# Minibinder replacements at the RluA interface

The target is the dual-specificity RNA pseudouridine synthase RluA from Gammaproteobacteria.

Target sequence: MQHISVLYEDPHLLIVDKPAGLLTVPGRGPDKQDCLIHRIVGHDSIQNNTEQHWETARIIHRLDMATSGIIVIALDHPVQAAMGKLFAERQINKSYTAVVEGKVRPTATIELPLICDWDNRPKQKVDHEHGKYAKTELALMSYCEQNHTSRVALTPFTGRSHQLRVHMLAIGHHILGDFFYAPEDIKNKSSRLLLHASAIDFIHPMTQEKLSIQSPAPF

Starting minibinder: MTKQEEIDYVVEMLKFFFFNSDSPDDDWYNLDEVTADDLKFIVKVLFPGFSFDEKEYQEIFSRVFLGN

Computed backbone of the complex, before any changes:
Amino acid sequence: MQHISVLYEDPHLLIVDKPAGLLTVPGRGPDKQDCLIHRIVGHDSIQNNTEQHWETARIIHRLDMATSGIIVIALDHPVQAAMGKLFAERQINKSYTAVVEGKVRPTATIELPLICDWDNRPKQKVDHEHGKYAKTELALMSYCEQNHTSRVALTPFTGRSHQLRVHMLAIGHHILGDFFYAPEDIKNKSSRLLLHASAIDFIHPMTQEKLSIQSPAPF
Amino acid sequence: MTKQEEIDYVVEMLKFFFFNSDSPDDDWYNLDEVTADDLKFIVKVLFPGFSFDEKEYQEIFSRVFLGN
């Protein structure tokens, strides 16, 4: 059972570092009930240095099960509503770290519409006719000549399912350890998806202070 | 909040969660397979402290999944 680090806490918000392989919310069936929100509400395997009541914790946004990193949790209903509005209005800046196959360009903008691939669900695909708008900016952080891999910063401007994974697939630079989208040799280069939610910046809706939270990738 | 305001809020938040993910991954339900009972479970997970009767859940279900 992986331990969950608390990155920030006040009376309104709890910000945690989700481990890879943990669901954000419960799924269908008894084998999918271990998830981040249940651990927070039950104070299970999570650092808590206060006796604040987390029984009213509420999810605002999600990360894929395989993705690690920053998640913001509301501690009451008015905060959940205010944060949801910030996400919907794109007033929250997010950045991800990934390790991908090959040498990427120093910068790139990926604007490819995405839709569910229903015959192969839960996979997503690029679809120019029926896809929903999706945009990701990419910046190269470093290139490893020995492994032929690139470490990249990814900035999503939309929040489509598997967006970063499918956008990287579409430009030929699969994320290492991607069990859905990468070819066998690429997915087997890591035991986990090398994708991490590394930074979030926003104006706290209750205090009006700027919050800047960082979580370095564990890979 | 009034009960109608709670219903309106839950409907809008569920539309955000479901329709910003057209195909749920392993931690979420398929849109075509969400039942009324699934909805009650999802609402209790996402909106603790809200309580709805059967008629109110039927309104939420209709507005989120049946086009209002």

All structures and outcomes here are computed predictions, not lab measurements.

## Candidate 1: F41L + F47L

The predicted interface after F41L + F47L is less stable, so the starting design remains the parent sequence. Binder F41, in helix 2, rests against target P26, and binder loop residue F47 against target Q80. The smaller leucines may cover these surfaces poorly, but there is no reliable pose to check.

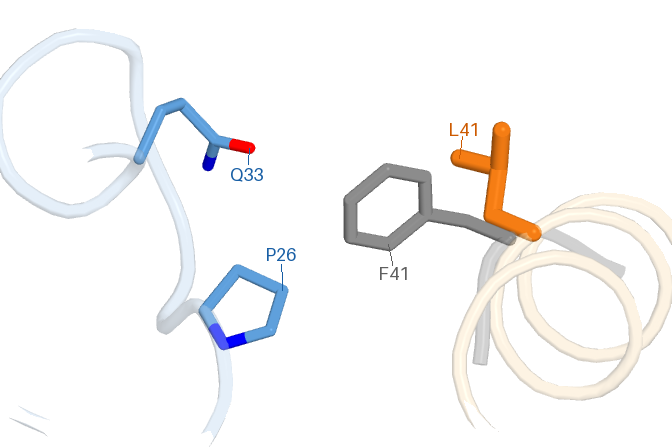
F41L near target P26 and Q33, with the old side chain gray, the new one orange and target residues blue. In every panel, a dashed line is a polar contact in that particular model; the text follows the consensus of the predictions, so the two can differ.

## Candidate 2: D32E

Built from the parent sequence, the D32E variant is predicted to bind neither more strongly nor more weakly. The longer loop side chain settles against target W118, which aspartate only grazes, to no evident benefit. It is not kept.

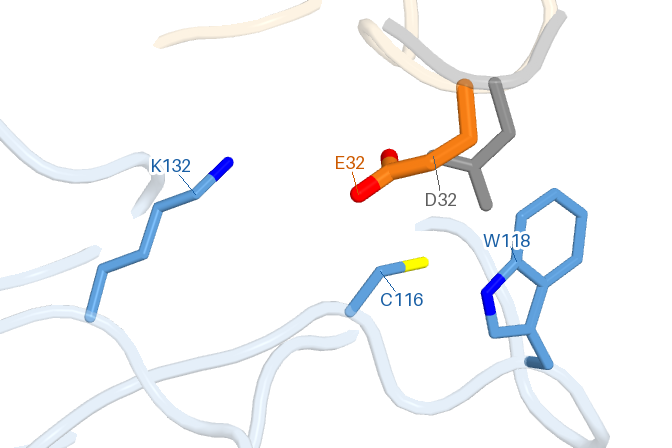
D32E near target C116, W118 and K132.

## Candidate 3: Y9W + V34A + P48L

Y9W + V34A + P48L shows poorer predicted binding and is dropped. In the parent sequence, helix 1's Y9 lies against target H77 and hydrogen-bonds to Q80 and the A81 backbone. In the binder's loops, V34 skims target R28 and P48 meets target T56 and R58. Without a dependable pose, the cause stays open.

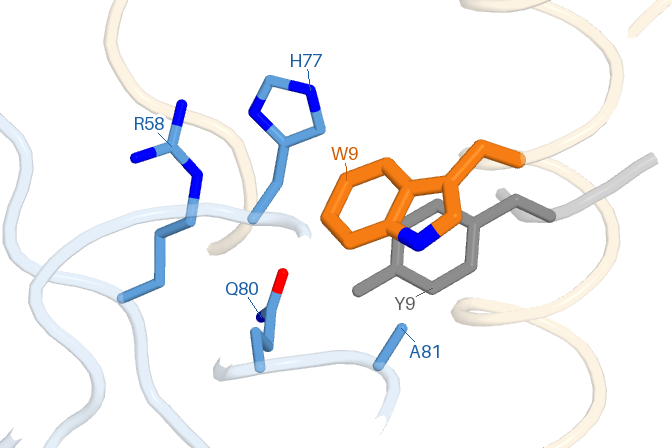
Y9W near target H77, Q80 and A81.

## Candidate 4: D22E + S23G + P24G

The expected effect of D22E + S23G + P24G on affinity is beneficial, and all three carry forward. The original loop residues hardly reach the target. Now binder E22 forms a salt bridge with target K94 and hydrogen bonds with Y96, R62 and G159, while the binder's G23 backbone bonds to target S161. Flexible glycines may let the longer acid reach its partners.

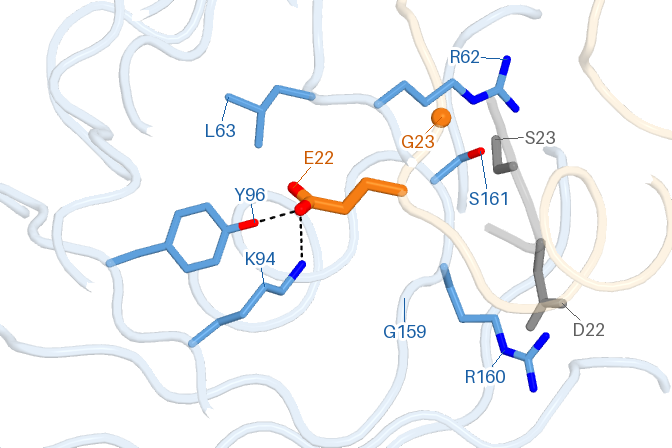
D22E + S23G near target R62, K94, Y96, G159 and S161.

## Candidate 5: D25Q + F47W

Honestly, D25Q + F47W looks like a step backward in the prediction, and is dropped. Binder D25 pairs with target R165 and hydrogen-bonds to H162, whereas neutral glutamine moves to target Q124 and S161. Binder W47 gains a hydrogen bond to target Q80, but its neighbor P48 loses target R58. Either replacement could be responsible.

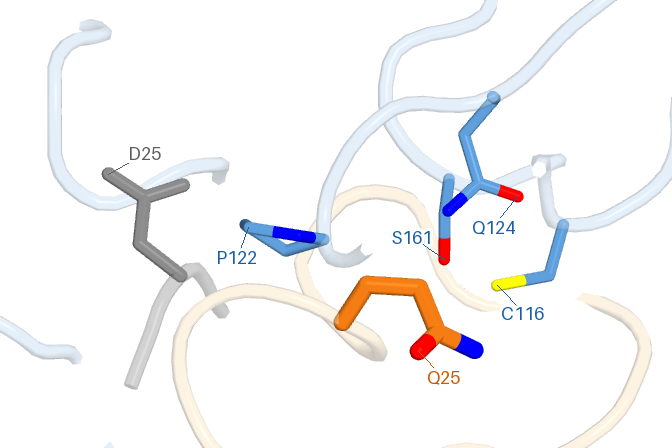
D25Q near target Q124 and S161.

## Candidate 6: E22K + F47Y + P48E

After E22K + F47Y + P48E, the modelled interface is far less stable, so the parent sequence stays. No trustworthy pose emerges. Lysine at binder position 22 would probably repel target K94, and the other replacements may disturb packing against target Q80 and R58.

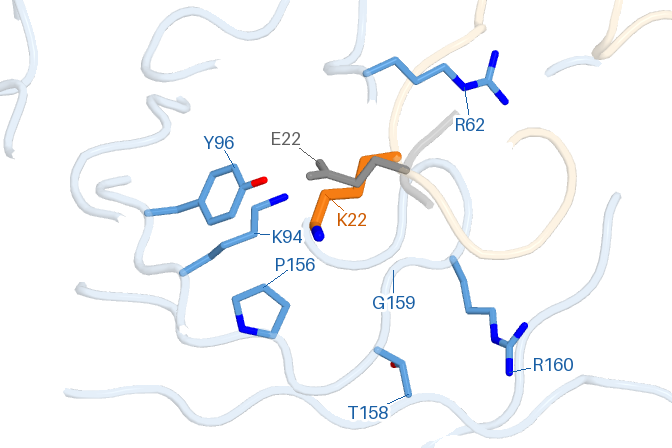
E22K near target K94, Y96 and G159.

## Candidate 7: G24P + D27K

The G24P + D27K variant is predicted to be a weaker binder than the parent sequence and is discarded. Binder D27 touches target V25 and pairs with R62; lysine does neither. Proline leans on target R62, but binder G23 loses its bond to target S161. Charge reversal and a stiffer loop are both plausible causes.

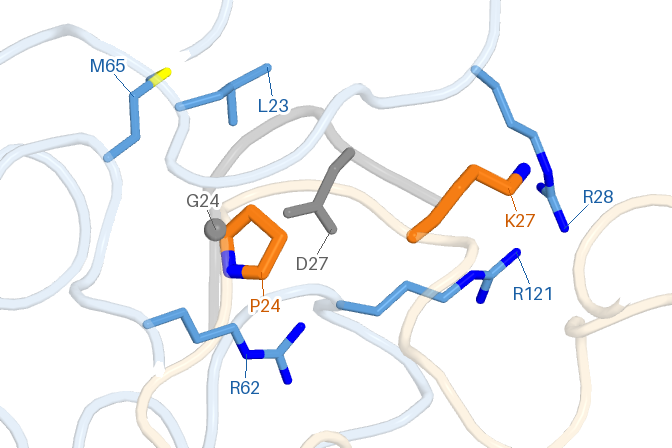
G24P + D27K near target R28, R62 and R121.

## Candidate 8: F16Y + E22S + G24N

F16Y + E22S + G24N shows poorer computed binding and is not retained. Binder F16, in helix 1, contacts target H61, F87 and A88, while tyrosine keeps only A88. Short, neutral serine gives up the links to target K94 and Y96. Asparagine's new contact with target M65 apparently cannot compensate.

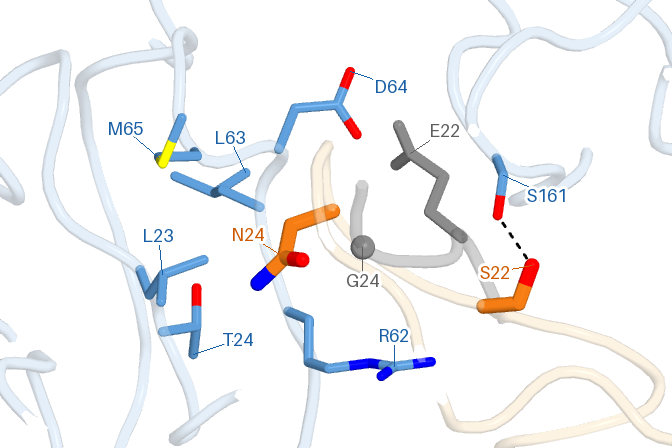
E22S + G24N near target R62, M65 and S161.

## Candidate 9: N20D

N20D has a beneficial effect on predicted affinity and joins the parent sequence. This loop asparagine only brushes target G159 and R160. Aspartate makes a salt bridge with target R90 and a hydrogen bond to the G159 backbone. Its size is nearly the same, so the gain likely comes from placing a negative charge beside arginine.

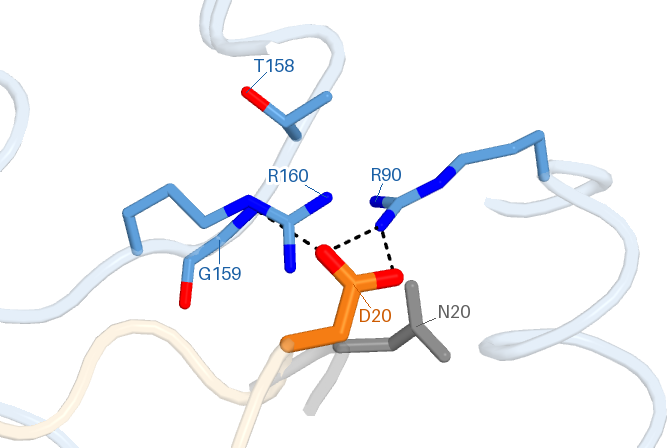
N20D near target R90, G159 and R160.

## Candidate 10: D32E

Honestly, D32E on this parent sequence looks like a wash in the model, and is left out. Aspartate's glancing contact with target W118 gives way to no lasting contact, while binder N30 meets W118 instead.

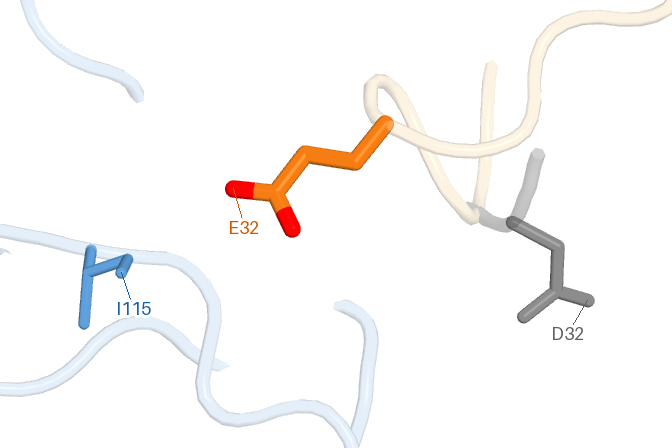
D32E near target I115.

## Candidate 11: Y29S + N30F

The interface after Y29S + N30F is predicted to be more stable, and both carry forward. Neither old loop residue holds a steady contact. Binder F30 now nestles against target C116, D117, W118, R121 and P122, while binder S29 makes only light contact. Burying the new ring probably helps, though removing tyrosine may also matter.

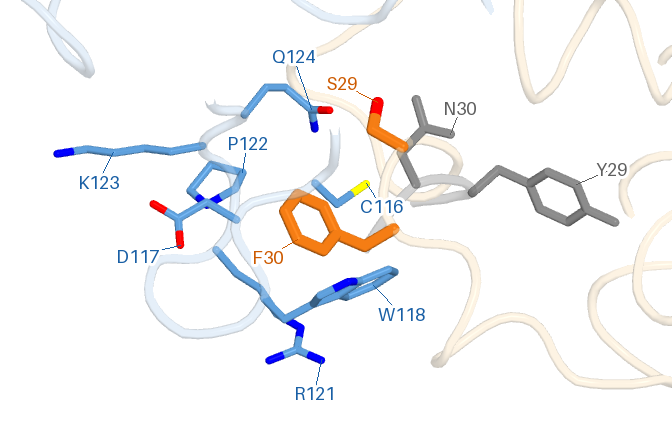
Y29S + N30F near target C116, W118, R121 and P122.

## Candidate 12: I42E

Made from that parent sequence, I42E is predicted to be a far weaker binder and is rejected. Helix 2 trades packing against target V25 for a salt bridge with R28, while binder D20, G24 and D25 lose bonds to target R160, M65 and H162, respectively. A charge at this hydrophobic position may upset how the binder sits.

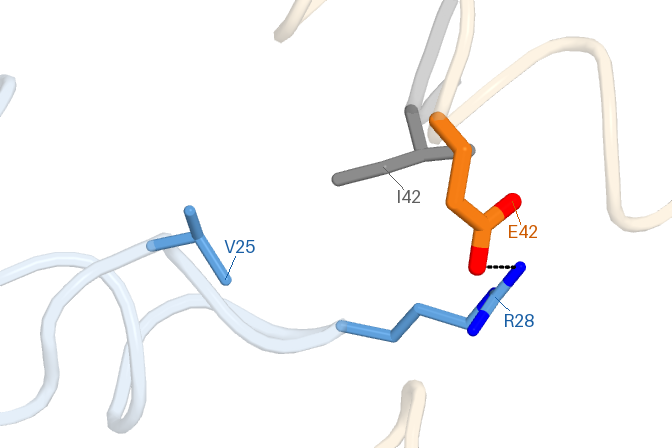
I42E near target V25 and R28.

## Candidate 13: D27T + F47A + F50H

D27T + F47A + F50H shows much poorer predicted binding and is dropped. Binder D27 by now forms salt bridges with target R28 and K32, which threonine exchanges for a hydrogen bond to target R62. Alanine loses the packing against target Q80, while histidine preserves contact with target H77. Lost charge and lost bulk may both contribute.

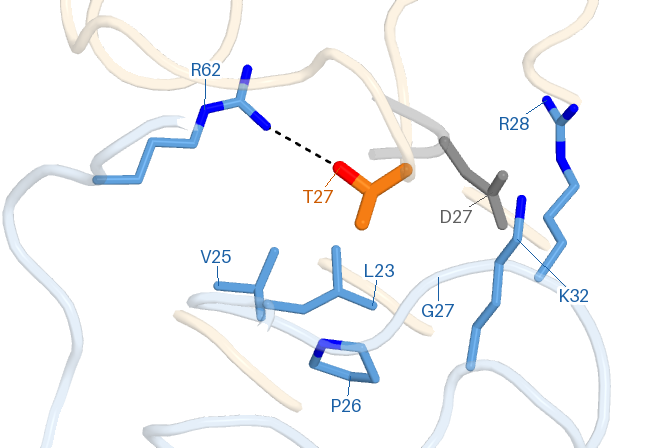
D27T near target R28, K32 and R62.

## Candidate 14: Y9F + D25F

The expected effect of Y9F + D25F on affinity is strongly detrimental, so the parent sequence stands. Binder F9 still lies against target Q80 and A81, without tyrosine's hydrogen bonds. Binder D25 bonds to target H162, R165 and the A66 backbone, a polar site seemingly ill suited to phenylalanine, which merely grazes target R62.

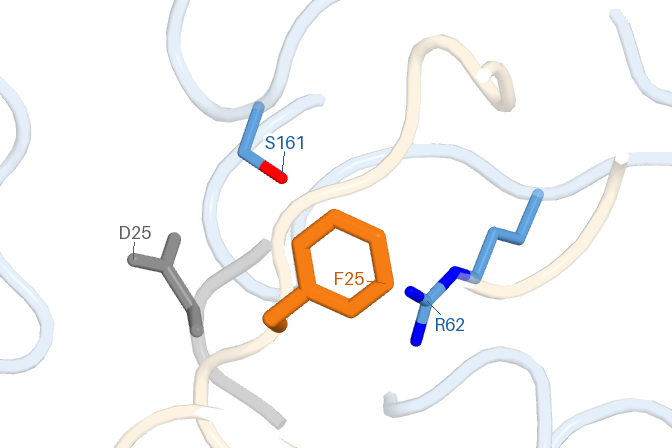
D25F near target R62 and S161.

## Candidate 15: Y9K + E22K

Frankly, Y9K + E22K looks like a big step backward in predicted binding, and is discarded. Binder K9 loses the ring's contacts, only skimming target H77. Binder K22 loses the bonds to target K94, Y96 and G159, consistent with that site preferring an acid.

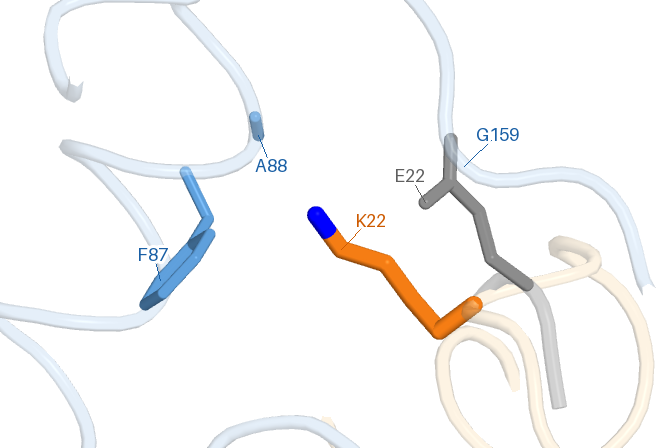
E22K near target F87, A88 and G159.

## Candidate 16: Y9F + L31I + I42L

With Y9F + L31I + I42L, the computed interface is more stable, and this becomes the parent sequence. Binder F9 keeps its packing against target H77, Q80 and A81 but sheds the hydrogen bonds. Loop position 31 still hardly meets target W118, and binder L42 loses target V25. Binder W28 gains contact with target G27 and R28, but overall the contacts do not clearly explain the improvement.

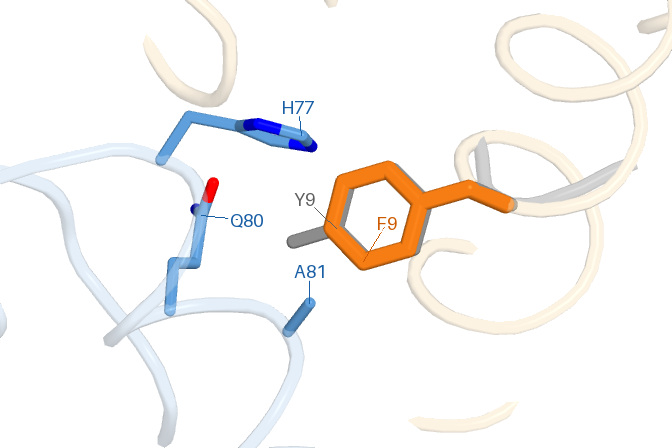
Y9F near target H77, Q80 and A81.

## Candidate 17: F16M + D25E + D32E

Against the parent sequence, F16M + D25E + D32E is the weaker binder in the prediction and is not kept. Methionine retains target F87 but swaps H61 for I60 and G84. Binder E25 still reaches target H162 and R165 but loses the A66 backbone bond, so it may be too long. Binder position 32 touches target W118 either way.

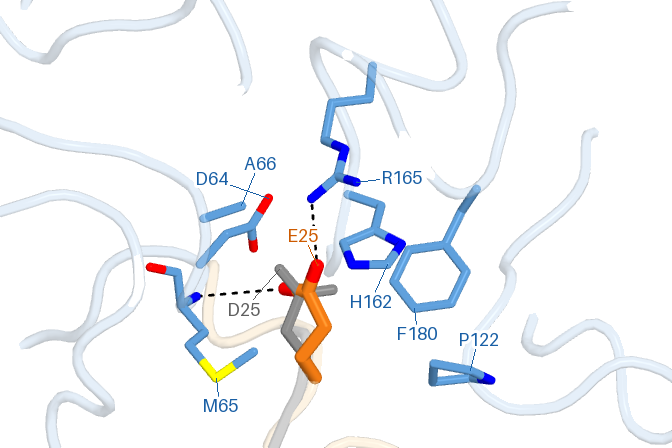
D25E near target M65, A66, H162 and R165.

## Candidate 18: F16L + F41L + L46F

F16L + F41L + L46F shows far poorer modelled binding and is dropped. Binder L16 loses target H61 and F87, and binder L41 loses target P26. In helix 2, F46 keeps target I59 and Q80 and adds V25, apparently too little to offset the missing rings.

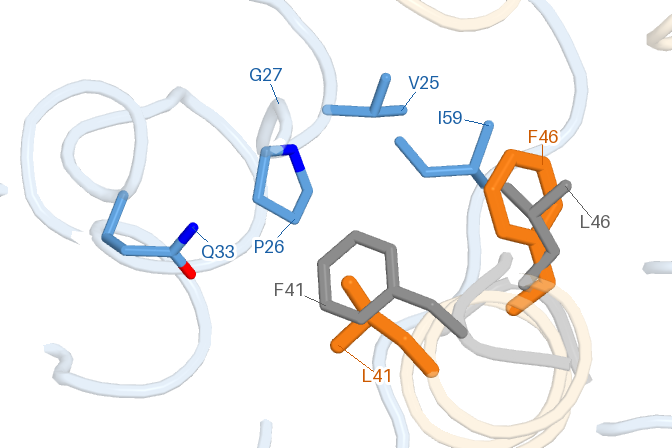
F41L + L46F near target V25, P26 and I59.

## What the predictions favor

The best design is candidate 16, predicted to bind far better than the start. It carries Y9F + N20D + D22E + S23G + P24G + Y29S + N30F + L31I + I42L.

Final sequence: MTKQEEIDFVVEMLKFFFFDSEGGDDDWSFIDEVTADDLKFLVKVLFPGFSFDEKEYQEIFSRVFLGN

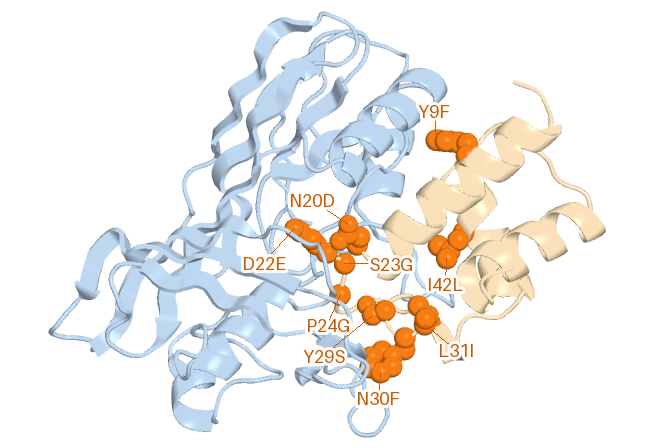
The final complex, with the target pale blue, the binder pale orange and side chains that differ from the start as orange spheres.

The predictions favor an acidic, flexible binder loop. D20 pairs with target R90 and R160, E22 with target K94 and Y96, D25 with target H162 and R165, and D27 with target K32. Glycines at 23 and 24 probably help the backbone make its own hydrogen bonds.

Around that loop, they favor aromatic binder residues: F9 against target H77, Q80 and A81, F16 against target H61 and F87, F30 in the target's W118 patch, F41 against target P26, and F47 against target Q80. Binder position 9 can do without a hydroxyl, and position 32 takes either acid.

They disfavor glutamate at binder position 42, where leucine or isoleucine fits. Variants that neutralize or reverse the acids at 22, 25 or 27, lengthen D25, replace G24, or remove the rings at 9, 16, 41 or 47 also fare worse. Most of those replacements come in combinations, so their individual roles remain inferences.